Client: The target is a terminase, and the binder is a nanobody.

Target sequence: MRARPPLLRWWSWTDGRRTVADLHLARRVAYALDPVAWAGELGFETDPWQADVLRSPSGRMLLNCHRQSGKSTTTALLALHEAVHRPGTLALLLSPSLRQSGELFRKVADFYGRLAEAVPSEAESALRLELANGSRIVSLPGKEATVRGYSGVSLLIVDEAARVPDELYFSIRPMLAVSGGRLVTLSTPFGKRGWWWLEWSEGGSDWLRVEVPADQCPRISPEFLEEERRHLGEWWYRQEYLCEFQEDIAAVFRAETVDALLSQEVEPWDF

Starting nanobody, numbered sequentially: DVQLVESGGGLVQPGGSLRLSCAASESIAGILLLAWYRQGPGEQRELVAVITIYGMEIYADSVKGRFTISRDNAKNMVYLLMSNLRPEDTAVYYCNRFLAEPWGQGTQVTVSS

The two are predicted to dock like this:
Amino acid sequence: MRARPPLLRWWSWTDGRRTVADLHLARRVAYALDPVAWAGELGFETDPWQADVLRSPSGRMLLNCHRQSGKSTTTALLALHEAVHRPGTLALLLSPSLRQSGELFRKVADFYGRLAEAVPSEAESALRLELANGSRIVSLPGKEATVRGYSGVSLLIVDEAARVPDELYFSIRPMLAVSGGRLVTLSTPFGKRGWWWLEWSEGGSDWLRVEVPADQCPRISPEFLEEERRHLGEWWYRQEYLCEFQEDIAAVFRAETVDALLSQEVEPWDF
Amino acid sequence: DVQLVESGGGLVQPGGSLRLSCAASESIAGILLLAWYRQGPGEQRELVAVITIYGMEIYADSVKGRFTISRDNAKNMVYLLMSNLRPEDTAVYYCNRFLAEPWGQGTQVTVSS
């Protein structure tokens, strides 16, 4: 739907009597309009949910995707596509730690290296790509002071969003409102707590919500999932692989932990 | 319908420069793709350059490095700056939305000594 009508009309207009030069130009226009076609040229075949994310015009996304889904790779592609095809893009990739920021950025850098006709870079580092078209992609550990140094953010990607502190999230929201930037958040659940849970459950219809549990993914064998369930236990397995928001760990442990402590040193807990 | 009127063509010597203009009757700010085309004598119309709503510029290989497309949304104008012109650039040049009709009258560019 999104890019199909212009591409179909373009093909119809050329009526199949196109030259090689026209085909090359048409392909570049198609890539500018369709990140899924572009990803294919980079050797990345999208699953249906990945295609929907890449093609979505939504300004706000909650990607509740299992551990092995490829959610980080998908958002790295999204950031690179916008930076290459939308001059002046500022994309920030936030992660809980410097190490995770580096890992997420490596996915961006790997895809950038595959571009046959890349916009030239003007600066590159382990966490930063600055392009000749004025676009920048910057990967940062999620600290409020670091994020505040950026203005005009076009795209903010928050990795491991369920584990990002509320304070950081609430400082980021006004910044995006001013810039009109897109917010894309991705995580497995981390209990029914924090801003990510609240936005998922009560954040309204402005959010595109994508849920990708592992047991609905044909690429993942049932035998692998059974082994992961045995290793992690049911609670963690349901969270990390089935995308289920479990009861707050602290509330569960509090009840059981209090009973254990009380039975050792004090009177038993009353039921 | 958006009306697009081309101007700025003329006779120029090889190696010379010209700037083509395209005046739109309505706002172009929301138009996803704007393009320049050209048609030489007895030839089919071909794409020369495309500019997206995001400002990305895409060129045919034959003009890359010599031509520059731009859009000024505030003035409702599309431009094609042509440099280092060659005899094979001789054509009628047309401005339009990508894949749209009808076509304007175009503007003639003739590159000849």
């Amino acid at each position: 739907m999104r890019a199909r009508p212009p591409l179909l009309r373009w093909w119809s207009w050329t009526d199949g009597r196109r030259t090689v030069a026209d085909l090359h130009l048409a392909r570049r226009v198609a890539y500018a309009l369709d990140p899924v076609a572009w990803a294919g040229e980079l050797g990345f075949e999208t699953d249906p949910w990945q295609a929907d994310v890449l093609r979505s015009p939504s300004g706000r996304m909650l990607l509740n995707c299992h551990r092995q889904s490829g959610k980080s790779t998908t958002t790295a592609l999204l950031a690179l596509h916008e930076a290459v095809h939308r001059p002046g893009t500022l994309a920030l990739l936030l992660s809980p730690s410097l190490r995770q920021s580096g890992e997420l950025f490596r996915k961006v850098a790997d895809f950038y290296g595959r571009l046959a006709e890349a916009v030239p870079s003007e600066a590159e580092s382990a966490l930063r790509l600055e392009l000749a078209n004025g676009s920048r992609i910057v990967s940062l550990p999620g600290k409020e002071a670091t994020v505040r140094g950026y203005s005009g953010v076009s795209l903010l990607i928050v990795d491991e969003a369920a584990r990002v502190p509320d304070e950081l999230y609430f400082s980021i929201r006004p910044m995006l409102a001013v810039s009109g930037g897109r917010l894309v958040t991705l995580s497995t659940p981390f209990g029914k707590r924090g801003w990510w849970w609240l936005e998922w459950s009560e954040g309204g219809s402005d959010w595109l919500r994508v849920e990708v549990p592992a047991d609905q993914c044909p690429r993942i064998s049932p035998e692998f999932l059974e082994e992961e369930r045995r290793h992690l236990g049911e609670w963690w397995y349901r969270q990390e692989y089935l995308c289920e928001f479990q009861e707050d760990i602290a509330a569960v442990f509090r009840a059981e932990t209090v009973d254990a402590l009380l039975s050792q040193e004090v009177e038993p807990w009353d039921f | 319908d958006v009306q697009l009127v081309e101007s700025g063509g003329g006779l120029v010597q090889p190696g010379g420069s010209l700037r083509l203009s395209c005046a739109a009757s309505e706002s172009i700010a929301g138009i996803l793709l704007l393009a320049w085309y050209r048609q030489g004598p007895g030839e089919q119309r071909e794409l020369v350059a495309v500019i997206t709503i995001y400002g990305m510029e895409i060129y045919a290989d034959s003009v890359k490095g010599r031509f520059t497309i731009s859009r000024d949304n505030a003035k409702n104008m599309v431009y094609l700056l042509m440099s280092n012109l060659r005899p094979e650039d001789t054509a009628v040049y047309y401005c339009n939305r990508f894949l749209a009709e009808p076509w304007g009258q175009g503007t003639q560019v003739t590159v000849s000594s």

Consultant: Every structure and every effect on binding discussed here comes from computation rather than experiment.

Client: Which direction does the predicted affinity move with F98→Y?

Consultant: Upward, so this variant becomes the baseline. In the binder's CDR3 loop, F98 packs against target W10 and V29. Tyrosine keeps the aromatic ring and the V29 contact, but loses the contact with W10. Its added hydroxyl shows no hydrogen bond to the target, so the contacts don't explain the gain.

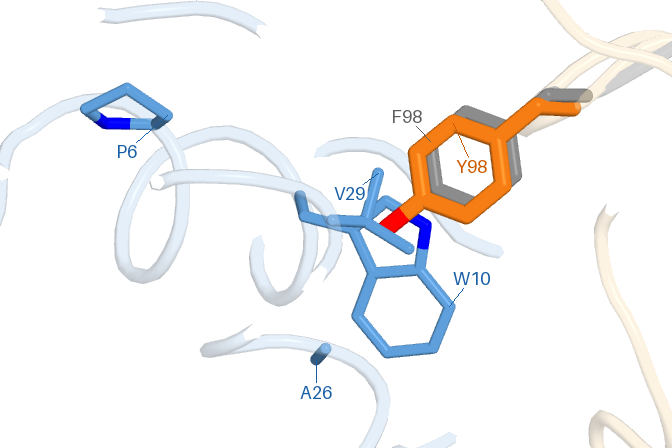
F98→Y near target W10 and V29, with the old side chain gray, the new one orange and target residues blue. The close-ups each come from a single predicted structure, whose polar contacts are dashed; the description keeps to bonds found in a majority of the models.

Client: Can you tell me whether L32→G weakens or strengthens the modelled grip?

Consultant: It weakens it greatly. Binder L32, in CDR1, rests against target L33, and with glycine there is no reliable bound arrangement. Removing the side chain probably costs a hydrophobic contact and may also loosen the loop.

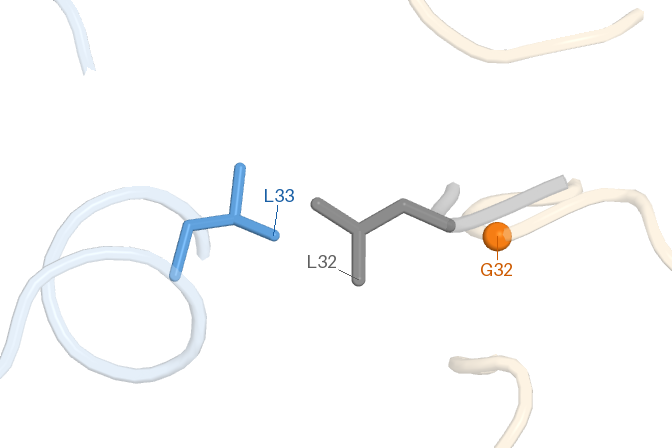
L32→G beside target L33.

Client: Is the E101→D variant predicted to strengthen or weaken binding?

Consultant: Neither; predicted binding stays about the same, and the baseline keeps E101. Neither acid makes a lasting target contact from this CDR3 position, which plausibly explains why shortening the side chain while keeping its charge matters so little.

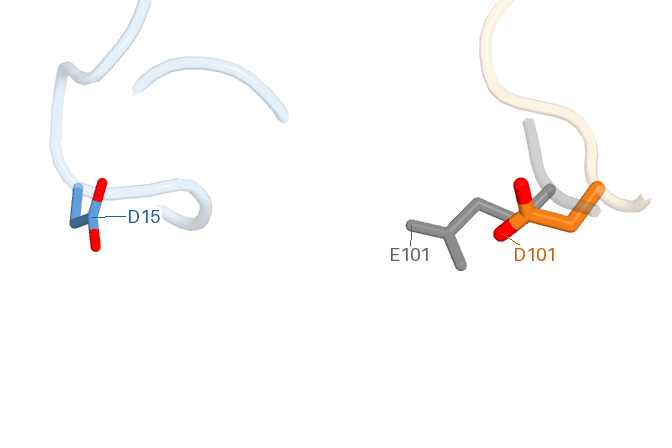
E101→D near target D15.

Client: Is Y98→I an upgrade over the baseline?

Consultant: No, it's a large predicted downgrade. Binder Y98 lies against target V29, whereas the isoleucine variant cannot be placed on the target with confidence. Isoleucine is hydrophobic too, so the position seems to need something more specific, perhaps the flat ring that phenylalanine and tyrosine share.

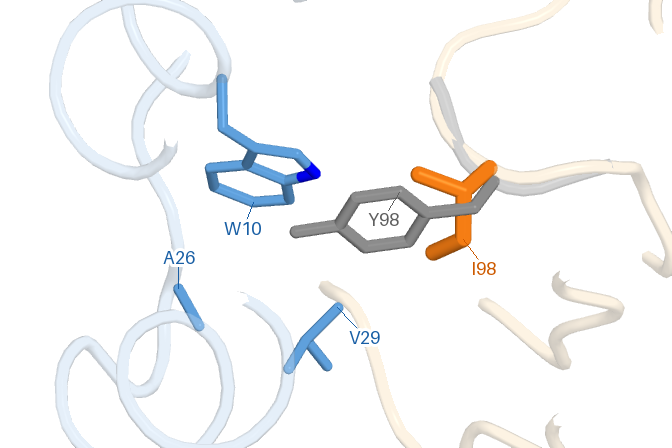
Y98→I overlaid on the baseline pose, with target W10, A26 and V29.

Client: Which way does the computed affinity go with Y54→I?

Consultant: Sharply downward. Binder Y54, in CDR2, both packs against target R86 and hydrogen-bonds to it. With isoleucine, the binding geometry becomes uncertain. An aromatic face can lie along an arginine and interact with its positive charge, and isoleucine offers neither that face nor a hydrogen-bonding group.

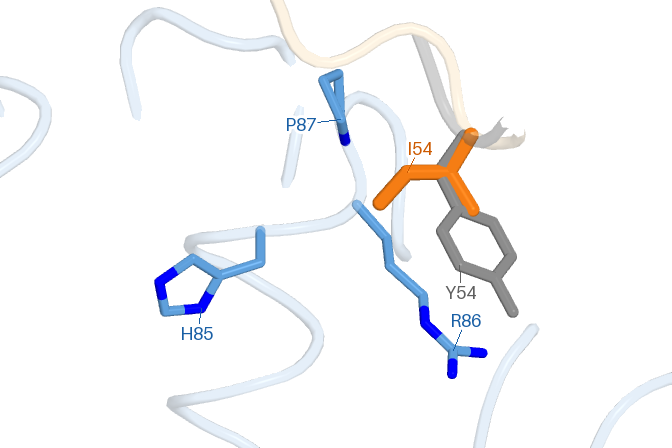
Y54→I overlaid on the baseline pose, with target H85, R86 and P87.

Client: Does M56→T loosen or tighten the predicted hold on the target?

Consultant: It loosens it considerably. Binder M56, also in CDR2, leans on target H85, and the threonine variant has no dependable fit. Methionine is long and flexible enough to settle against a histidine ring, while the shorter, more polar threonine may fall short of it.

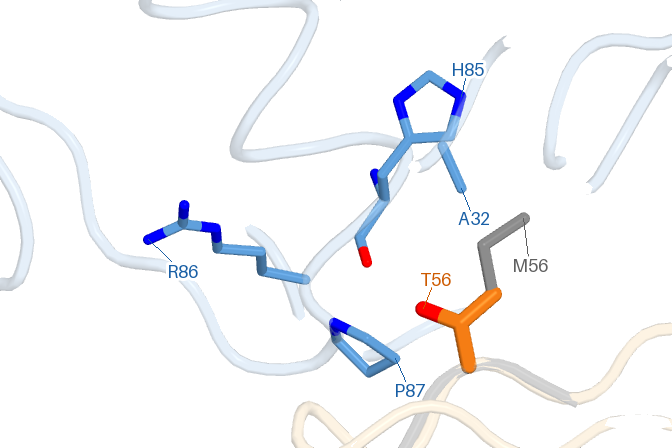
M56→T overlaid on the baseline pose, with target A32, H85, R86 and P87.

Client: Is L33→M in the binder expected to strengthen or weaken binding?

Consultant: It is expected to weaken it markedly. This CDR1 leucine touches target V29 and target L33, but with methionine no convincing complex emerges. Both side chains are hydrophobic and similar in size, so leucine's branched shape may be what suits this patch.

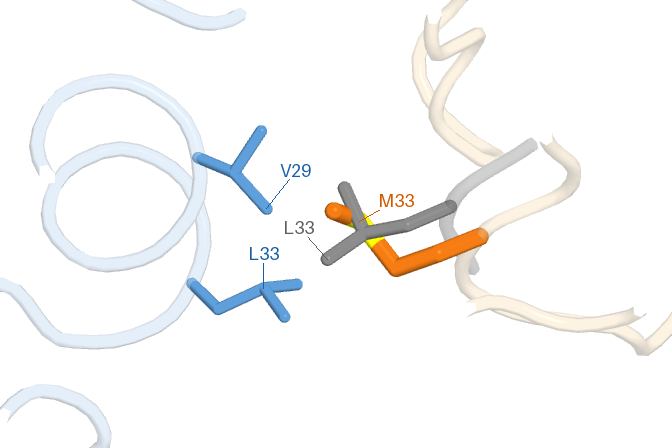
Binder L33→M beside target V29 and L33.

Client: Does Y98→V improve on the baseline?

Consultant: No, predicted binding is far worse. The ring that meets target V29 is gone, and the binder's placement becomes doubtful. Valine, like isoleucine, branches close to the backbone and lacks a ring's reach, which supports the idea that binder position 98 favors an aromatic residue.

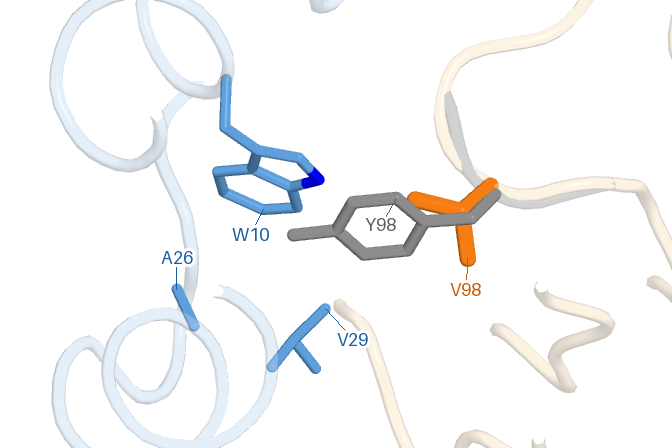
Y98→V overlaid on the baseline pose, with target W10, A26 and V29.

Client: Where does I58→T take the predicted affinity?

Consultant: A long way down. Binder I58, in CDR2, nestles against L25, R28 and V29 on a target helix, and with threonine the docking is unreliable. Threonine keeps the branching but is smaller and carries a hydroxyl, probably a poor match for two nonpolar side chains and the hydrocarbon stem of an arginine.

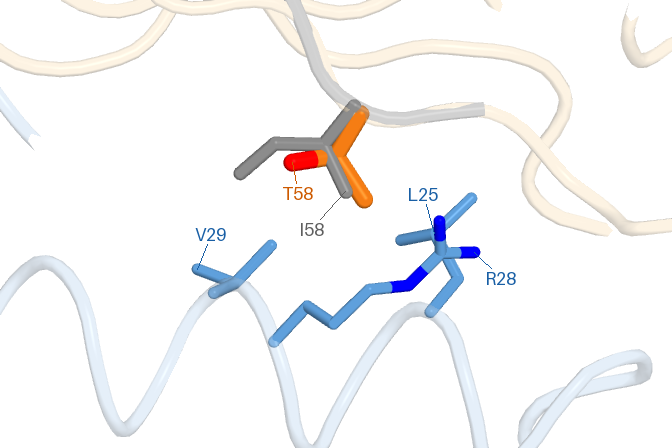
I58→T overlaid on the baseline pose, with target L25, R28 and V29.

Client: Would L32→E weaken or strengthen the modelled grip?

Consultant: It weakens it severely. Binder L32 has a nonpolar partner in target L33, and glutamate leaves no trustworthy bound structure. Burying a charge against leucine is generally costly. Together with the glycine result, this suggests that the position needs hydrophobic bulk.

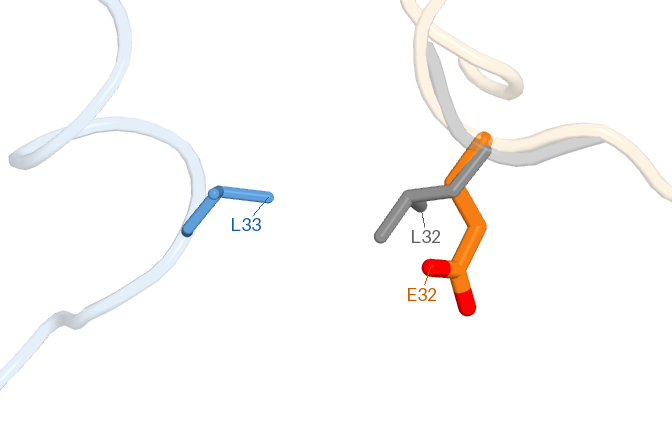
L32→E overlaid on the baseline pose, with target L33.

Client: Is the Y54→S variant predicted to bind more or less strongly?

Consultant: It is predicted to bind much less strongly. In place of tyrosine's packing and hydrogen bond with target R86, there is no well-defined interface. Serine keeps a hydroxyl but holds it much closer to the backbone, so a hydroxyl without the ring appears insufficient.

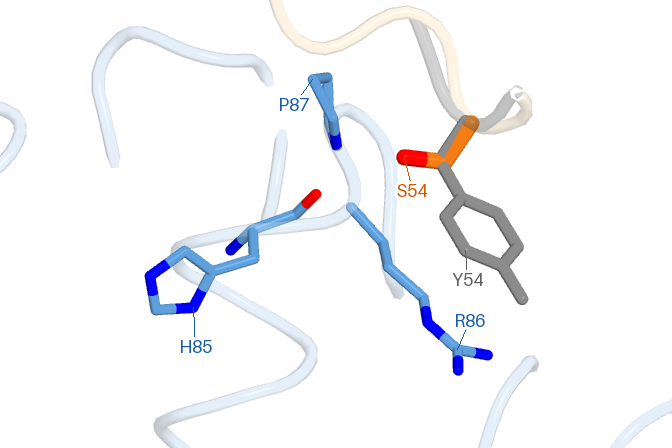
Y54→S overlaid on the baseline pose, with target H85, R86 and P87.

Client: Is L99→Y a step up from the baseline?

Consultant: No, it's a big step down in predicted binding. Binder L99, in CDR3, sits against target W10, and the tyrosine variant finds no clear way to dock. Although aromatic rings can pair well, this longer, more rigid side chain may not fit the space leucine occupies.

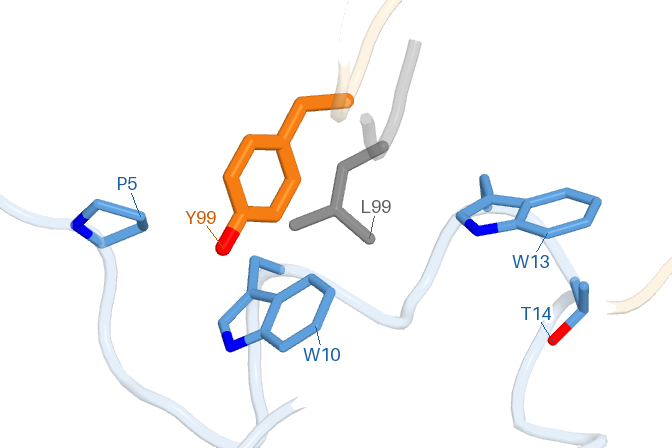
L99→Y near target P5, W10, W13 and T14.

Client: Which direction does the computed affinity move with Y54→D?

Consultant: Steeply downward. Aspartate could in principle form a salt bridge with target R86, the residue tyrosine packs against and bonds to, but no credible complex appears. An opposite charge on a short side chain apparently cannot replace the ring's reach and surface.

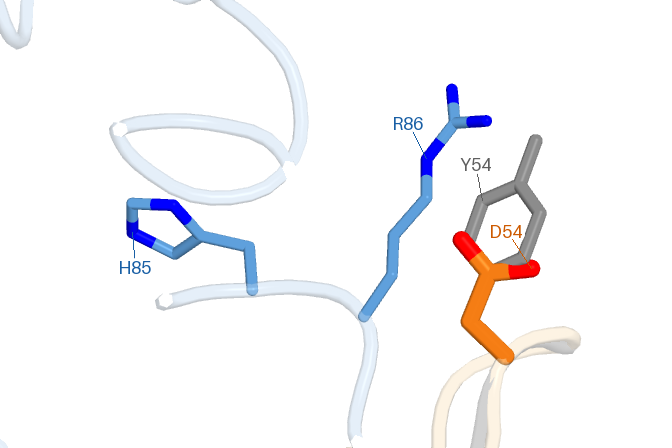
Y54→D overlaid on the baseline pose, with target H85 and R86.

Client: Can you say whether V50→W weakens or strengthens the predicted grip?

Consultant: It weakens it substantially. Binder V50, in CDR2, touches target V29, and with tryptophan the binder's position is unresolved. Binder L33, I58 and Y98 also gather around V29, so there is probably too little room for such a large side chain.

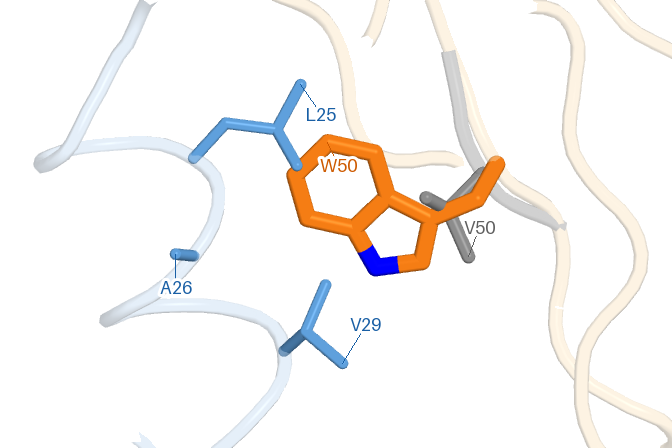
V50→W overlaid on the baseline pose, with target L25, A26 and V29.

Client: Is the Y54→W variant predicted to strengthen or weaken binding?

Consultant: It is predicted to strengthen it greatly, and it becomes the baseline. Tryptophan still packs against target R86, though tyrosine's hydrogen bond is lost. That fits the isoleucine, serine and aspartate results if what matters here is a broad aromatic face.

The binder also shifts on the target. In its framework, Y37 gains contact with target T19, Q44 meets target V20, and R45 forms a hydrogen bond to target T14, while L47 leaves target W10. The gain may therefore owe as much to the new seating as to the ring itself.

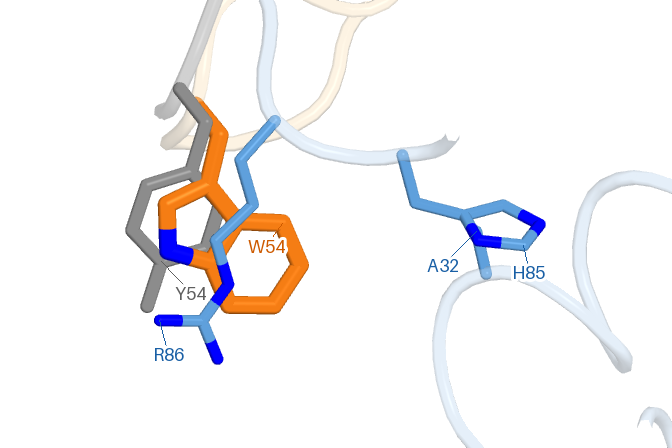
Y54→W near target A32, H85 and R86.

Client: Which design comes out best overall?

Consultant: The one carrying F98→Y + Y54→W. It has a confidently modelled interface and is predicted to bind far better than the starting nanobody.

Its sequence: DVQLVESGGGLVQPGGSLRLSCAASESIAGILLLAWYRQGPGEQRELVAVITIWGMEIYADSVKGRFTISRDNAKNMVYLLMSNLRPEDTAVYYCNRYLAEPWGQGTQVTVSS

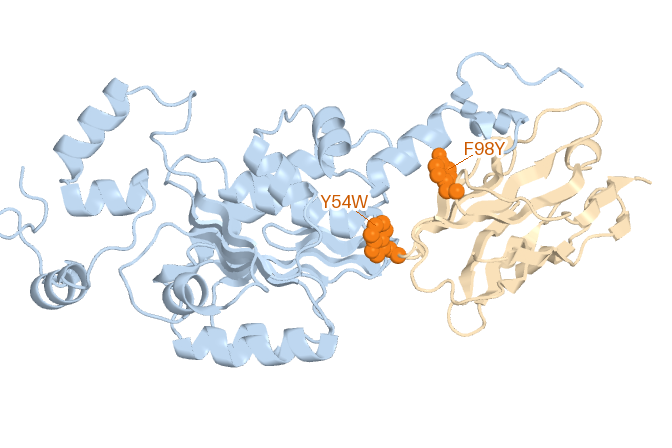
The whole final complex, with the target pale blue, the binder pale orange and the side chains that differ from the start as orange spheres.

Client: What does this target want from a binder?

Consultant: The predictions favor close hydrophobic packing on the target's helical patch of L25, V29 and L33. On the binder, that means leucines at 32 and 33, a compact valine at 50, isoleucine at 58 and an aromatic at 98, preferably tyrosine. Around that patch, they favor a large aromatic at binder 54 against target R86, with tryptophan the best tried, along with binder M56 against target H85 and binder L99 against target W10.

In the best model, binder R45 and L47 also make backbone hydrogen bonds with target V20, and binder E101 and W103 reach target T14 and D15. These contacts are not tested by any replacement in that pose.

The predictions argue against trading the rings at binder 54 and 98 for smaller nonaromatic residues, putting tiny, polar or charged side chains at the hydrophobic contacts, and crowding positions 50 and 99 with bulky rings. Even methionine for binder L33 fares poorly, so shape appears to matter as well as hydrophobicity.